Study questions: amino acid substitutions in a minibinder for a bacterial EthD domain-containing protein

The target is an EthD domain-containing protein from bacteria.

Target sequence: MQTEQTLIKLICHFKRKPGLTLEQFRDYYENHHVKLVLELLPHPIDYRRNYRIDDAKFDPFDQHADGEPDYDVITESWYRREDLEEMAVIAARPEIAGPIVADEEEFMDRSATQLMLFEEYGTKGGVGGFRRLPEDALATR

Starting binder sequence: SNPLSEEEAKIYEEIIKEILELLKELKERGASNEEAKEEVQAFLEEVKEEYPDYPLVVDSVEVAGGRLFKIFFLLSDDDDDN

Modelled complex:
């Protein structure tokens, strides 16, 4: 029997393809790439994209925040371990991987992509983040 | 409409199968995370050298192989630390 700590949060950092504005990057991701990913891959429990709003140089506590940001979006998705493993196998199939990679080439700098795995913890009594989406949030098929 | 060609897909599938077999062997042997990373990286370098004329295949395999390594090898470690 698994605990709540068996949910794995997959976090990805992506950077836009040189030449795109942040708005062009966001619009392509939201209007094209998200739809492709959800069409081709098993759905996560929740799937969120967090886009950089403007210059990421503002940090009143960091006197050295003057370089280019390392990413333009942080995506979050949640899976049970078994579902994440299944998603990874499916994502590796050439008829799945090929279209996804090709679409990424249209708007991402793929050399800057980072994929990271996390276990998420929340404060007791607080919101604690999402543990699952409502079913209707994923019923766009 | 942008999938790998039939030839490319066959090459890709064989390489992914080899990566999955390598990951299985590494887990069965009890390889450390660092040892497994080095062996997967070495395998991917061999792929790059063997298929210089298939850059889309090589790039696709490197991305998929790295993700498979992270998910299968690191994640499937049961968390039984004290």
């Amino acid at each position: 029997m698994q605990t709540e700590q068996t949910l794995i949060k997959l976090i990805c950092h992506f950077k836009r393809k040189p030449g795109l504005t942040l708005e062009q990057f966001r619009d392509y991701y939201e209007n094209h790439h998200v739809k492709l990913v959800l069409e081709l891959l098993p759905h996560p429990i929740d799937y969120r994209r967090n886009y950089r709003i403007d210059d990421a140089k503002f940090d009143p506590f960091d006197q050295h925040a003057d370089g280019e940001p390392d990413y333009d979006v942080i995506t979050e998705s949640w899976y049970r371990r078994e579902d994440l493993e299944e998603m990874a196998v499916i994502a590796a199939r050439p008829e799945i991987a090929g279209p996804i990679v090709a679409d990424e080439e249209e708007f991402m700098d793929r050399s800057a992509t980072q994929l990271m795995l996390f276990e998420e913890y929340g404060t007791k009594g607080g919101v604690g983040g999402f543990r699952r989406l409502p079913e209707d949030a994923l019923a766009t098929r | 409409s942008n999938p790998l060609s039939e030839e490319e897909a066959k090459i890709y599938e064989e390489i992914i199968k080899e990566i999955l077999e390598l990951l299985k062997e590494l887990k069965e042997r009890g390889a450390s995370n660092e040892e497994a990373k080095e062996e997967v990286q070495a395998f991917l370098e061999e792929v790059k050298e063997e298929y210089p004329d298939y850059p889309l295949v090589v790039d696709s395999v490197e991305v998929a192989g790295g993700r498979l390594f992270k998910i299968f090898f690191l994640l499937s470690d049961d968390d039984d630390d004290n």

Structures and outcomes alike are computed here; no experiment stands behind any of them.

Round 1 starts from the original binder, which serves as the first running best. L68Y replaces a leucine on the binder's helix 3 with a larger aromatic residue that carries a hydroxyl group. Does the exchange help or hurt?

Result: L68Y is predicted to impair binding, so the starting design remains the running best. Neither version has a dependable modelled placement on the target, so there are no contacts to compare and the reason stays open.

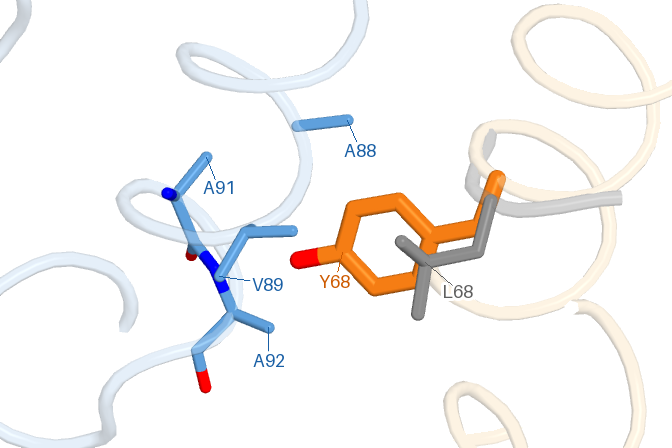
Close-up of L68Y, with the old side chain gray, the new one orange and the target's A88, V89, A91 and A92 blue. Each close-up shows one of several predicted models, with close polar atoms joined by dashes; the discussion ignores those that don't recur across predictions.

Round 2 makes two substitutions in the same starting design. L68A trims the helix 3 leucine to a small side chain, and D77T swaps a negative charge for a neutral polar group in the loop that follows. What happens to the prediction?

Result: The pair underperforms the running best in silico and is not carried forward. Again neither binder is placed reliably, so the contacts cannot explain the drop or divide it between the two substitutions.

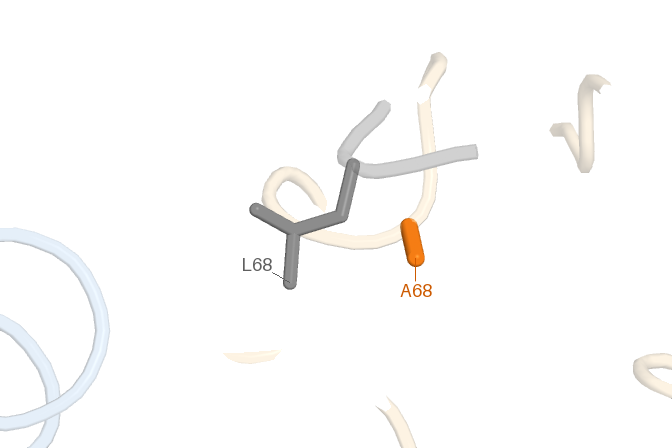
Close-up of L68A, with the old binder laid onto the new pose; no target residue is close enough to be drawn.

Round 3 changes two other helix 3 positions of the starting design. L56Y introduces an aromatic ring with a hydroxyl group, and K70L replaces a positive charge with a nonpolar side chain. Is the pair helpful, harmless or harmful?

Result: The pair is predicted to be very helpful, far ahead of the starting design, and becomes the running best. The complex now has a confident modelled pose. The side chain of binder Y56 hydrogen-bonds to the backbone of target G98 and A102 and rests against V101 and A102. Binder L70 lies against target L115, M116 and L117. A nonpolar residue probably suits that largely nonpolar patch better than lysine does, but the two substitutions arrive together, so neither can claim the gain.

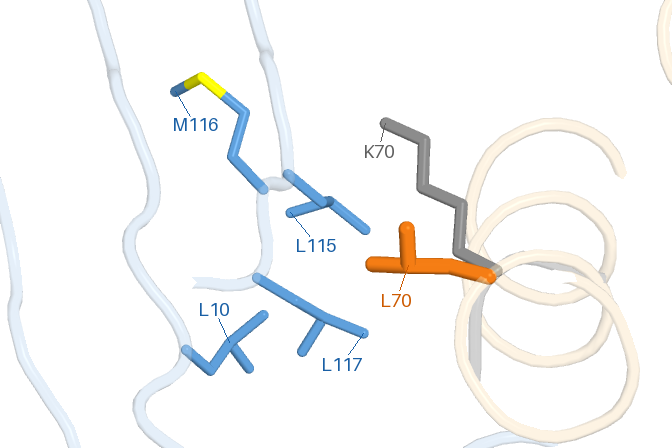
Close-up of K70L, with the target's L10, L115, M116 and L117.

Round 4 works on neighbors in helix 3 of the new running best. L70I exchanges one nonpolar side chain for another of equal size but different branching, while I71F brings in a bulkier aromatic one. Does the interface tolerate both?

Result: No; the double variant is predicted to destabilize the complex severely, and the running best stands. Before the change, L70 touches target L115, M116 and L117, and I71 touches L84, E85 and A88. Afterward neither residue has a reliable placement. Both newcomers are nonpolar, so shape or size may be the trouble, though the round cannot say at which position.

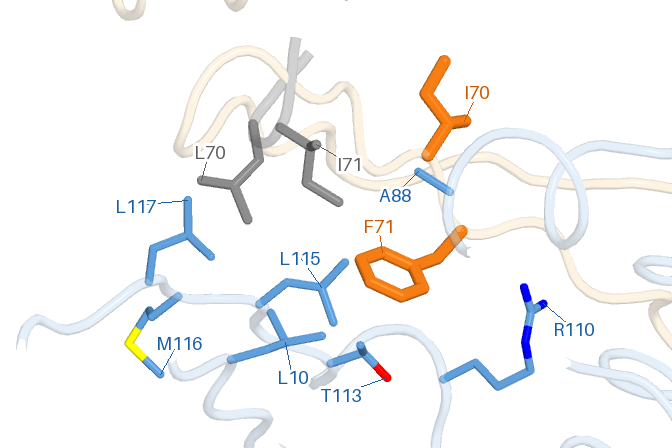
Close-up of L70I and I71F, with the variant laid onto the earlier design's pose and the target's L10, A88, R110, T113, L115, M116 and L117 drawn.

Round 5 puts two negative charges into the running best: K10E on helix 1 and Y56E on helix 3. How does the design fare?

Result: It falls far behind the running best in silico and is dropped. K10 has no lasting contact with the target to begin with. Y56 has much more to lose: its side chain's hydrogen bonds to the backbone of G98 and A102, and its contact with V101 and A102. The variant has no trustworthy pose. Glutamate lacks the aromatic ring and adds a charge, which may explain the loss, although K10E is not ruled out.

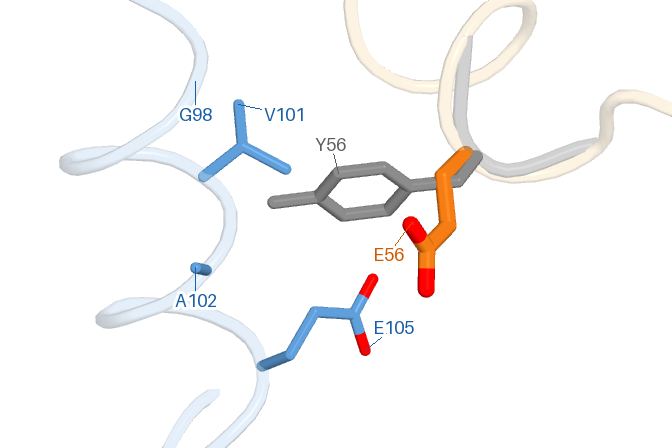
Close-up of Y56E, with the variant laid onto the earlier design's pose and the target's G98, V101, A102 and E105 drawn.

Round 6 makes a single substitution, L75Y, near the end of helix 3. Can this position take a large aromatic side chain?

Result: L75Y is predicted to be strongly harmful, and the running best is unchanged. L75 sits against target I8, R81 and L117, whereas Y75 has no dependable placement. Since nothing else changes, the loss belongs to this substitution; tyrosine's extra bulk is a likely reason.

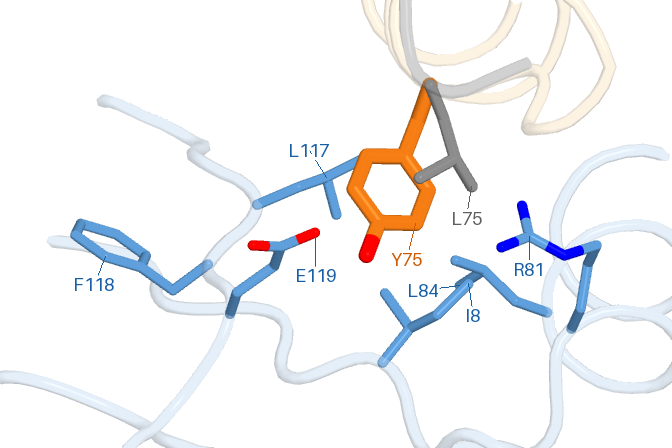
Close-up of L75Y, with the target's I8, R81, L84, L117, F118 and E119.

Round 7 returns to that position with a smaller nonpolar residue, L75V, and adds P3S in the loop at the binder's start. Is this gentler pair accepted?

Result: The pair is predicted to impair binding badly, so it is set aside. V75 still meets target I8 and L117, and its backbone hydrogen-bonds to R81. S3, however, loses proline's contact with P99. Farther away, Y12 no longer touches A97, and Y56 loses its hydrogen bond to G98 and its contact with V101. Valine's smaller size may loosen the fit, but P3S could be just as responsible.

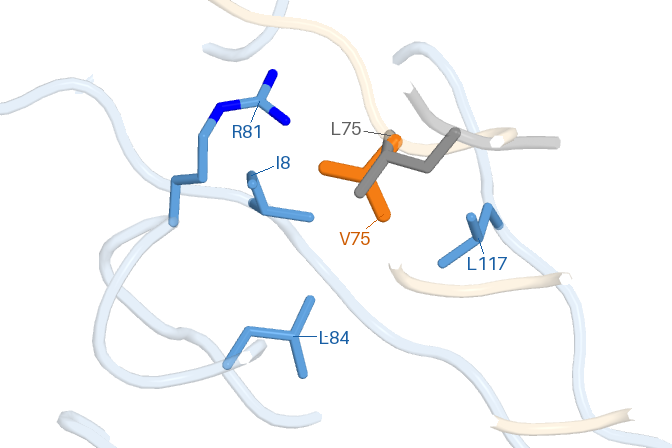
Close-up of L75V, with the target's I8, R81, L84 and L117.

Round 8 combines D59L, which removes a negative charge from helix 3, with L75Q, which makes position 75 polar. Do they stabilize or destabilize the complex?

Result: They are predicted to destabilize it by a wide margin, and the running best is kept. D59 sits near target E105, also negative, while its backbone hydrogen-bonds to R110. L75 touches I8, R81 and L117. None of this is modelled reliably in the variant. A polar group is probably a poor match for I8 and L117, but the effect of D59L remains hidden.

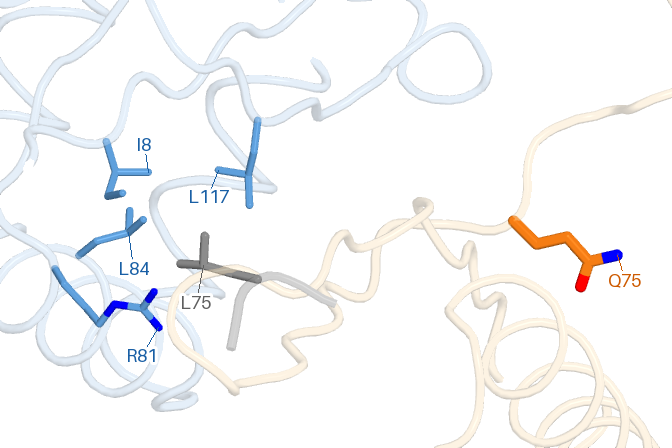
Close-up of L75Q, with the variant laid onto the earlier design's pose and the target's I8, R81, L84 and L117 drawn.

Round 9 pairs L68E on helix 3 with S76V in the loop just after it. What does a charge at position 68 do in this company?

Result: The variant underperforms by a large margin in silico and is discarded. L68 nestles against target A88 and A92, while S76 has only a faint contact with R81. The new pair has no confident placement. A charged side chain probably fits poorly beside two alanines, though S76V shares the round.

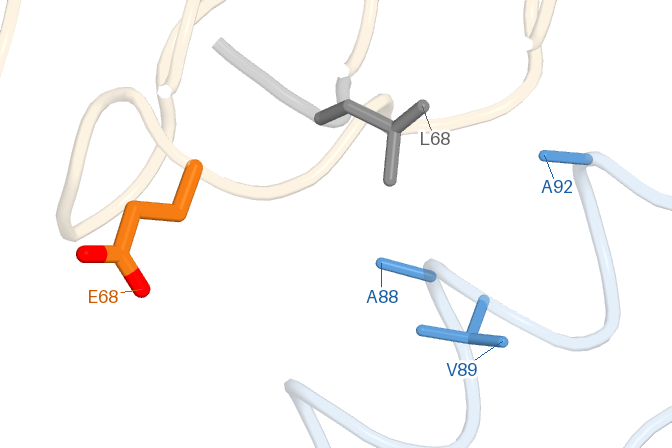
Close-up of L68E, with the variant laid onto the earlier design's pose and the target's A88, V89 and A92 drawn.

Round 10 removes the side chain at position 68 with L68G and neutralizes a loop charge with D80A. Is less better here?

Result: Binding is predicted to be greatly impaired, and the running best holds. D80 has no stable contact to give up, whereas L68 has its contacts with A88 and A92. Glycine offers no side chain to replace them, a plausible cause, although the two effects are not separated.

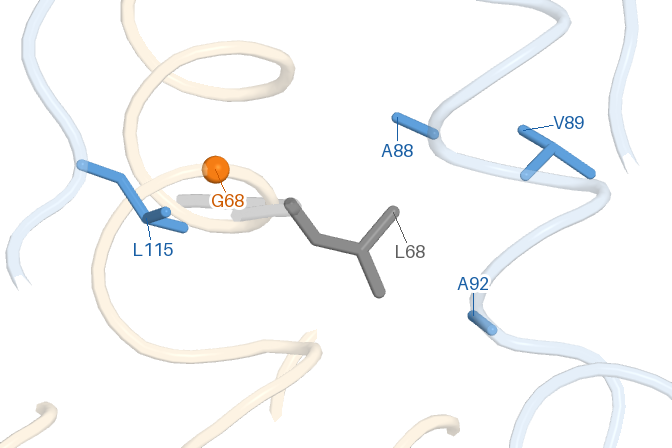
Close-up of L68G, with the variant laid onto the earlier design's pose and the target's A88, V89, A92 and L115 drawn.

Round 11 joins A9I, a larger nonpolar residue on helix 1, to L68V, a slightly smaller one on helix 3. Does keeping both positions nonpolar preserve the interface?

Result: It does not; the pair is predicted to be very harmful and goes no further. A9 touches target P94 and L68 touches A88 and A92, but neither replacement is placed with confidence. Polarity hardly changes, so size may matter, at one position or both.

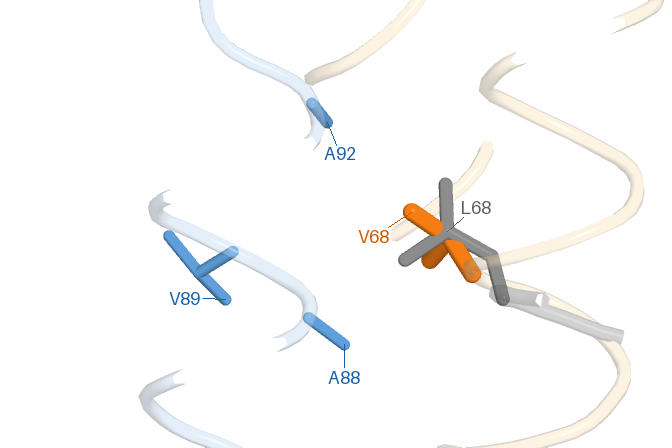
Close-up of L68V, with the target's A88, V89 and A92.

Round 12 tests D59S, a small neutral side chain, together with L75K, a long positive one, both on helix 3. Which way does the prediction move?

Result: Sharply downward: the pair is predicted to destabilize the complex, and the running best survives. S59 keeps the backbone hydrogen bond to R110 and gains one from its side chain. K75, by contrast, keeps only a slight contact with R81, and R67 loses its contacts with M87 and A88. Lysine and R81 are both positive, so repulsion may contribute, but the round does not isolate it.

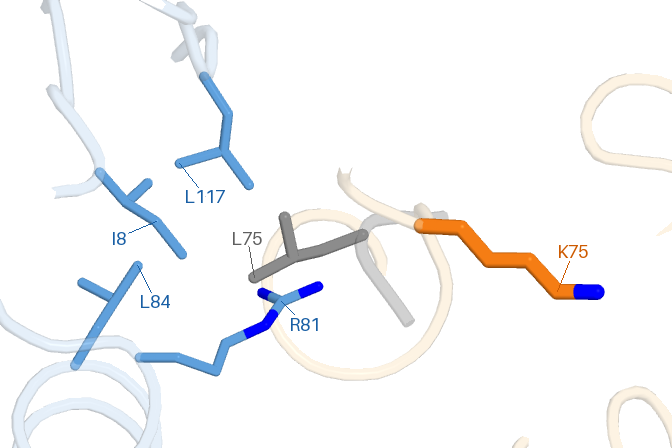
Close-up of L75K, with the target's I8, R81, L84 and L117.

Round 13 exchanges charge for grease on helix 1 with E13L, and grease for charge on helix 3 with I71D. How does the trade turn out?

Result: It far underperforms the running best in silico and is rejected. E13 touches target P94 and lies near E95, another negative residue; I71 rests against L84, E85 and A88. Neither new side chain has a reliable position. Aspartate near E85 and two nonpolar residues looks unfavorable, though E13L may also contribute.

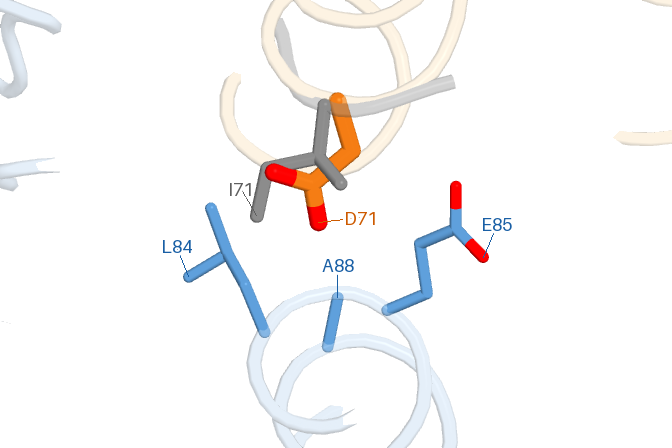
Close-up of I71D, with the variant laid onto the earlier design's pose and the target's L84, E85 and A88 drawn.

Round 14 combines A9S on helix 1 with L75R on helix 3. Can a polar group and a positive charge do the work of two nonpolar residues?

Result: The pair is predicted to be harmful, so the running best stays put. S9 has only a weak contact with P94, and R75 only a weak one with R81. L4 also loses P94, Y12 loses A97, and Y56 loses its hydrogen bond to G98. Arginine facing another arginine is a likely handicap, but A9S cannot be excluded.

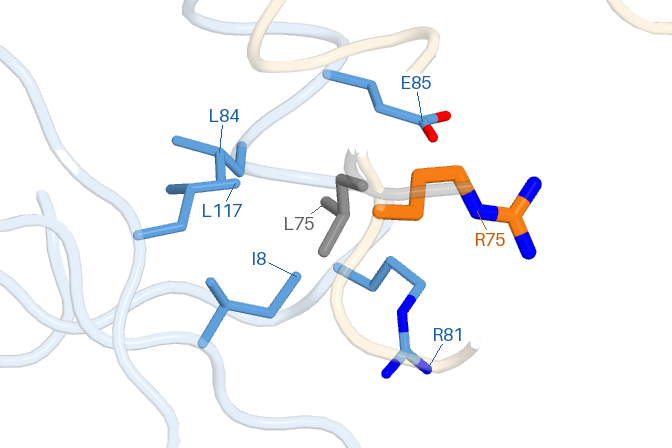
Close-up of L75R, with the target's I8, R81, L84, E85 and L117.

Round 15 is a lone substitution, D59K, reversing the charge at a helix 3 position. Is it helpful or harmful?

Result: D59K outperforms the running best in silico and takes its place. D59 lies near E105, which shares its negative charge, whereas K59 forms a salt bridge with E105 and rests against it. V63 gains contacts with V101 and R110. The backbone hydrogen bond from position 59 to R110 and L70's contact with M116 disappear, evidently at an acceptable cost. Opposite charges in place of matching ones probably explain the gain, which belongs to this substitution alone.

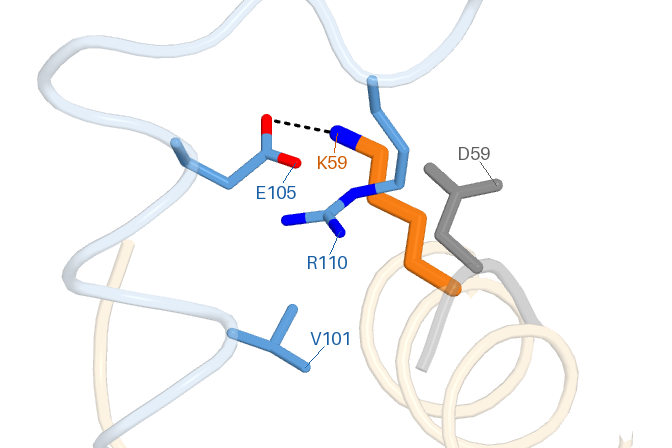
Close-up of D59K, with the target's V101, E105 and R110.

Round 16 adds S1Y at the binder's first residue and L68V on helix 3 to the updated running best. Does valine fare differently at position 68 now?

Result: The double variant is predicted to impair binding heavily and is not kept. Y1 gains a slight contact with P99, but V68 has only a loose hold on A88 and A92, where L68 sits firmly. Valine is smaller and may fill the space less well, though S1Y is also present.

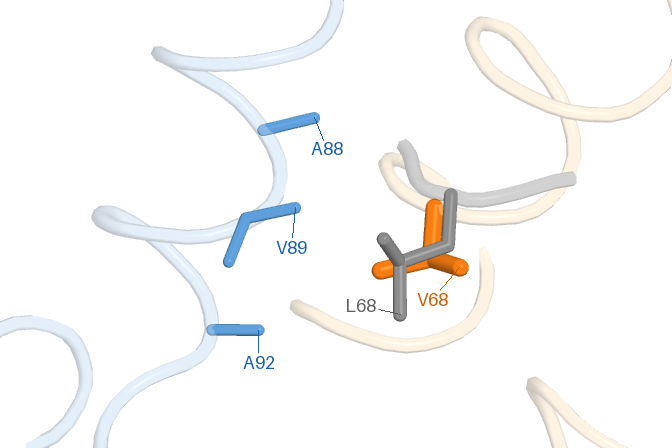
Close-up of L68V, with the target's A88, V89 and A92.

Round 17 introduces E13I on helix 1 and L68Y on helix 3. Does the running best accept these larger changes?

Result: It does not; the complex is predicted to be strongly destabilized, and the running best remains. E13's contact with P94 and L68's with A88 and A92 give way to a variant without a confident pose. Tyrosine may be too bulky beside the alanines, but E13I clouds the verdict.

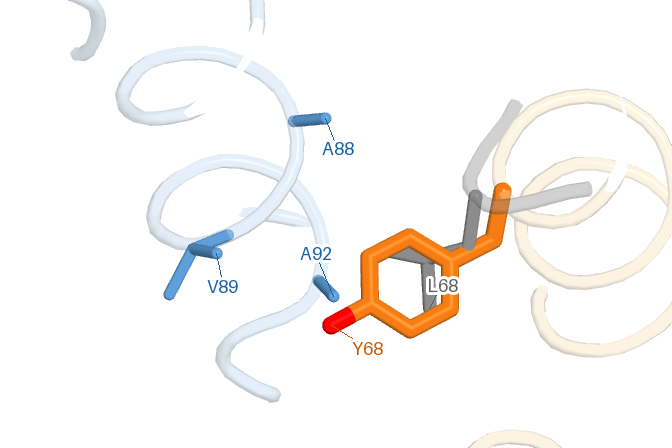
Close-up of L68Y, with the variant laid onto the earlier design's pose and the target's A88, V89 and A92 drawn.

Round 18 alters two nonpolar helix 3 positions: A64M lengthens one side chain and I71V shortens another. What is the combined effect?

Result: The pair is predicted to improve binding and becomes the running best. A64 reaches only target A92, while M64 meets A91, A92, A97 and I100. V71 keeps I71's contacts with L84, E85 and A88. R67 gives up M87 and A88 but forms a salt bridge with E104, despite now lying near the positive R110. Methionine's greater reach is a reasonable explanation, yet the substitutions are untested separately.

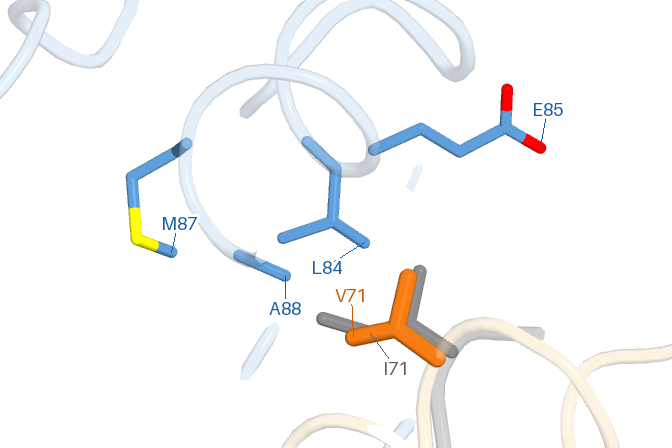
Close-up of I71V, with the target's L84, E85, M87 and A88.

Round 19 places a positive charge on helix 3 with V71K and removes a negative one from the following loop with D77T. Does the rearranged charge pay off?

Result: It is predicted to be very harmful, and the running best is retained. K71 still touches L84 and A88 but not E85, and T77 loses D77's salt bridge with R81. M64 also loses A91 and I100. New contacts, a K27 salt bridge with E85 and L75 against L84, do not make up for this. The missing salt bridge may matter, but so may the charge at position 71.

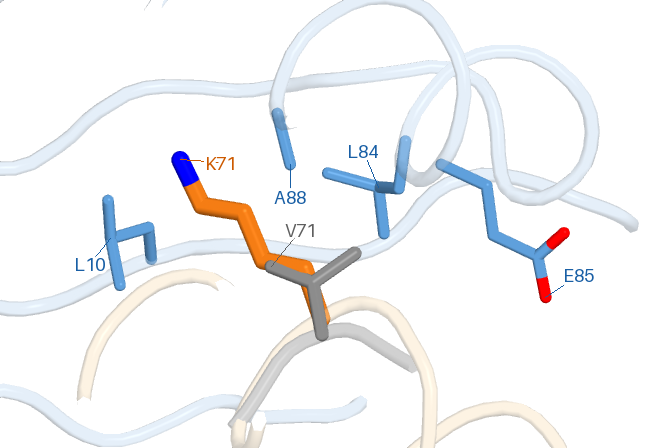
Close-up of V71K, with the target's L10, L84, E85 and A88.

The overall best is the design from round 18, carrying L56Y, D59K, A64M, K70L and I71V. It is predicted to be far better than the starting binder.

Final binder sequence: SNPLSEEEAKIYEEIIKEILELLKELKERGASNEEAKEEVQAFLEEVKEEYPDYPYVVKSVEVMGGRLFLVFFLLSDDDDDN

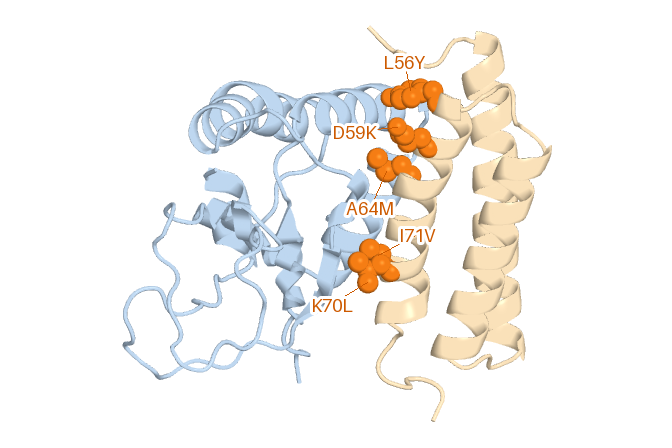
The whole final complex, with the target pale blue, the binder pale orange and the side chains that differ from the start shown as orange spheres.

What does this target want from a binder? The predictions favor a helix 3 that is nonpolar where it meets nonpolar surface. Position 68 faces A88 and A92, and leucine outranks every alternative tried: tyrosine, alanine, glutamate, glycine and valine. Most of those came with a partner substitution, so the preference is likely rather than proven. Position 75 faces I8, R81 and L117 and also favors leucine. Tyrosine fails there on its own, while valine, glutamine, lysine and arginine fail in company. Position 71, beside L84, E85 and A88, accepts valine or isoleucine; the variants with phenylalanine, aspartate or lysine all lose, each alongside another change. Leucine at 70 suits L115 and L117, and methionine at 64 reaches A91, A92, A97 and I100.

Toward the target's 98–105 stretch, the predictions favor tyrosine at 56, which combines a ring with hydrogen bonding to the backbone of G98 and A102. They favor lysine at 59, opposite E105; this is the clearest charge lesson, because the substitution was tried alone. Near the binder's start, P3, L4, A9 and Y12 add contacts around P94 to A102, and changes at 3 and 9 appear only in losing pairs. D77 offers R81 a salt bridge worth keeping.

What to avoid, on these predictions, is a charge at 68, 71 or 75, a negative residue facing E105, and a bulky ring at 75.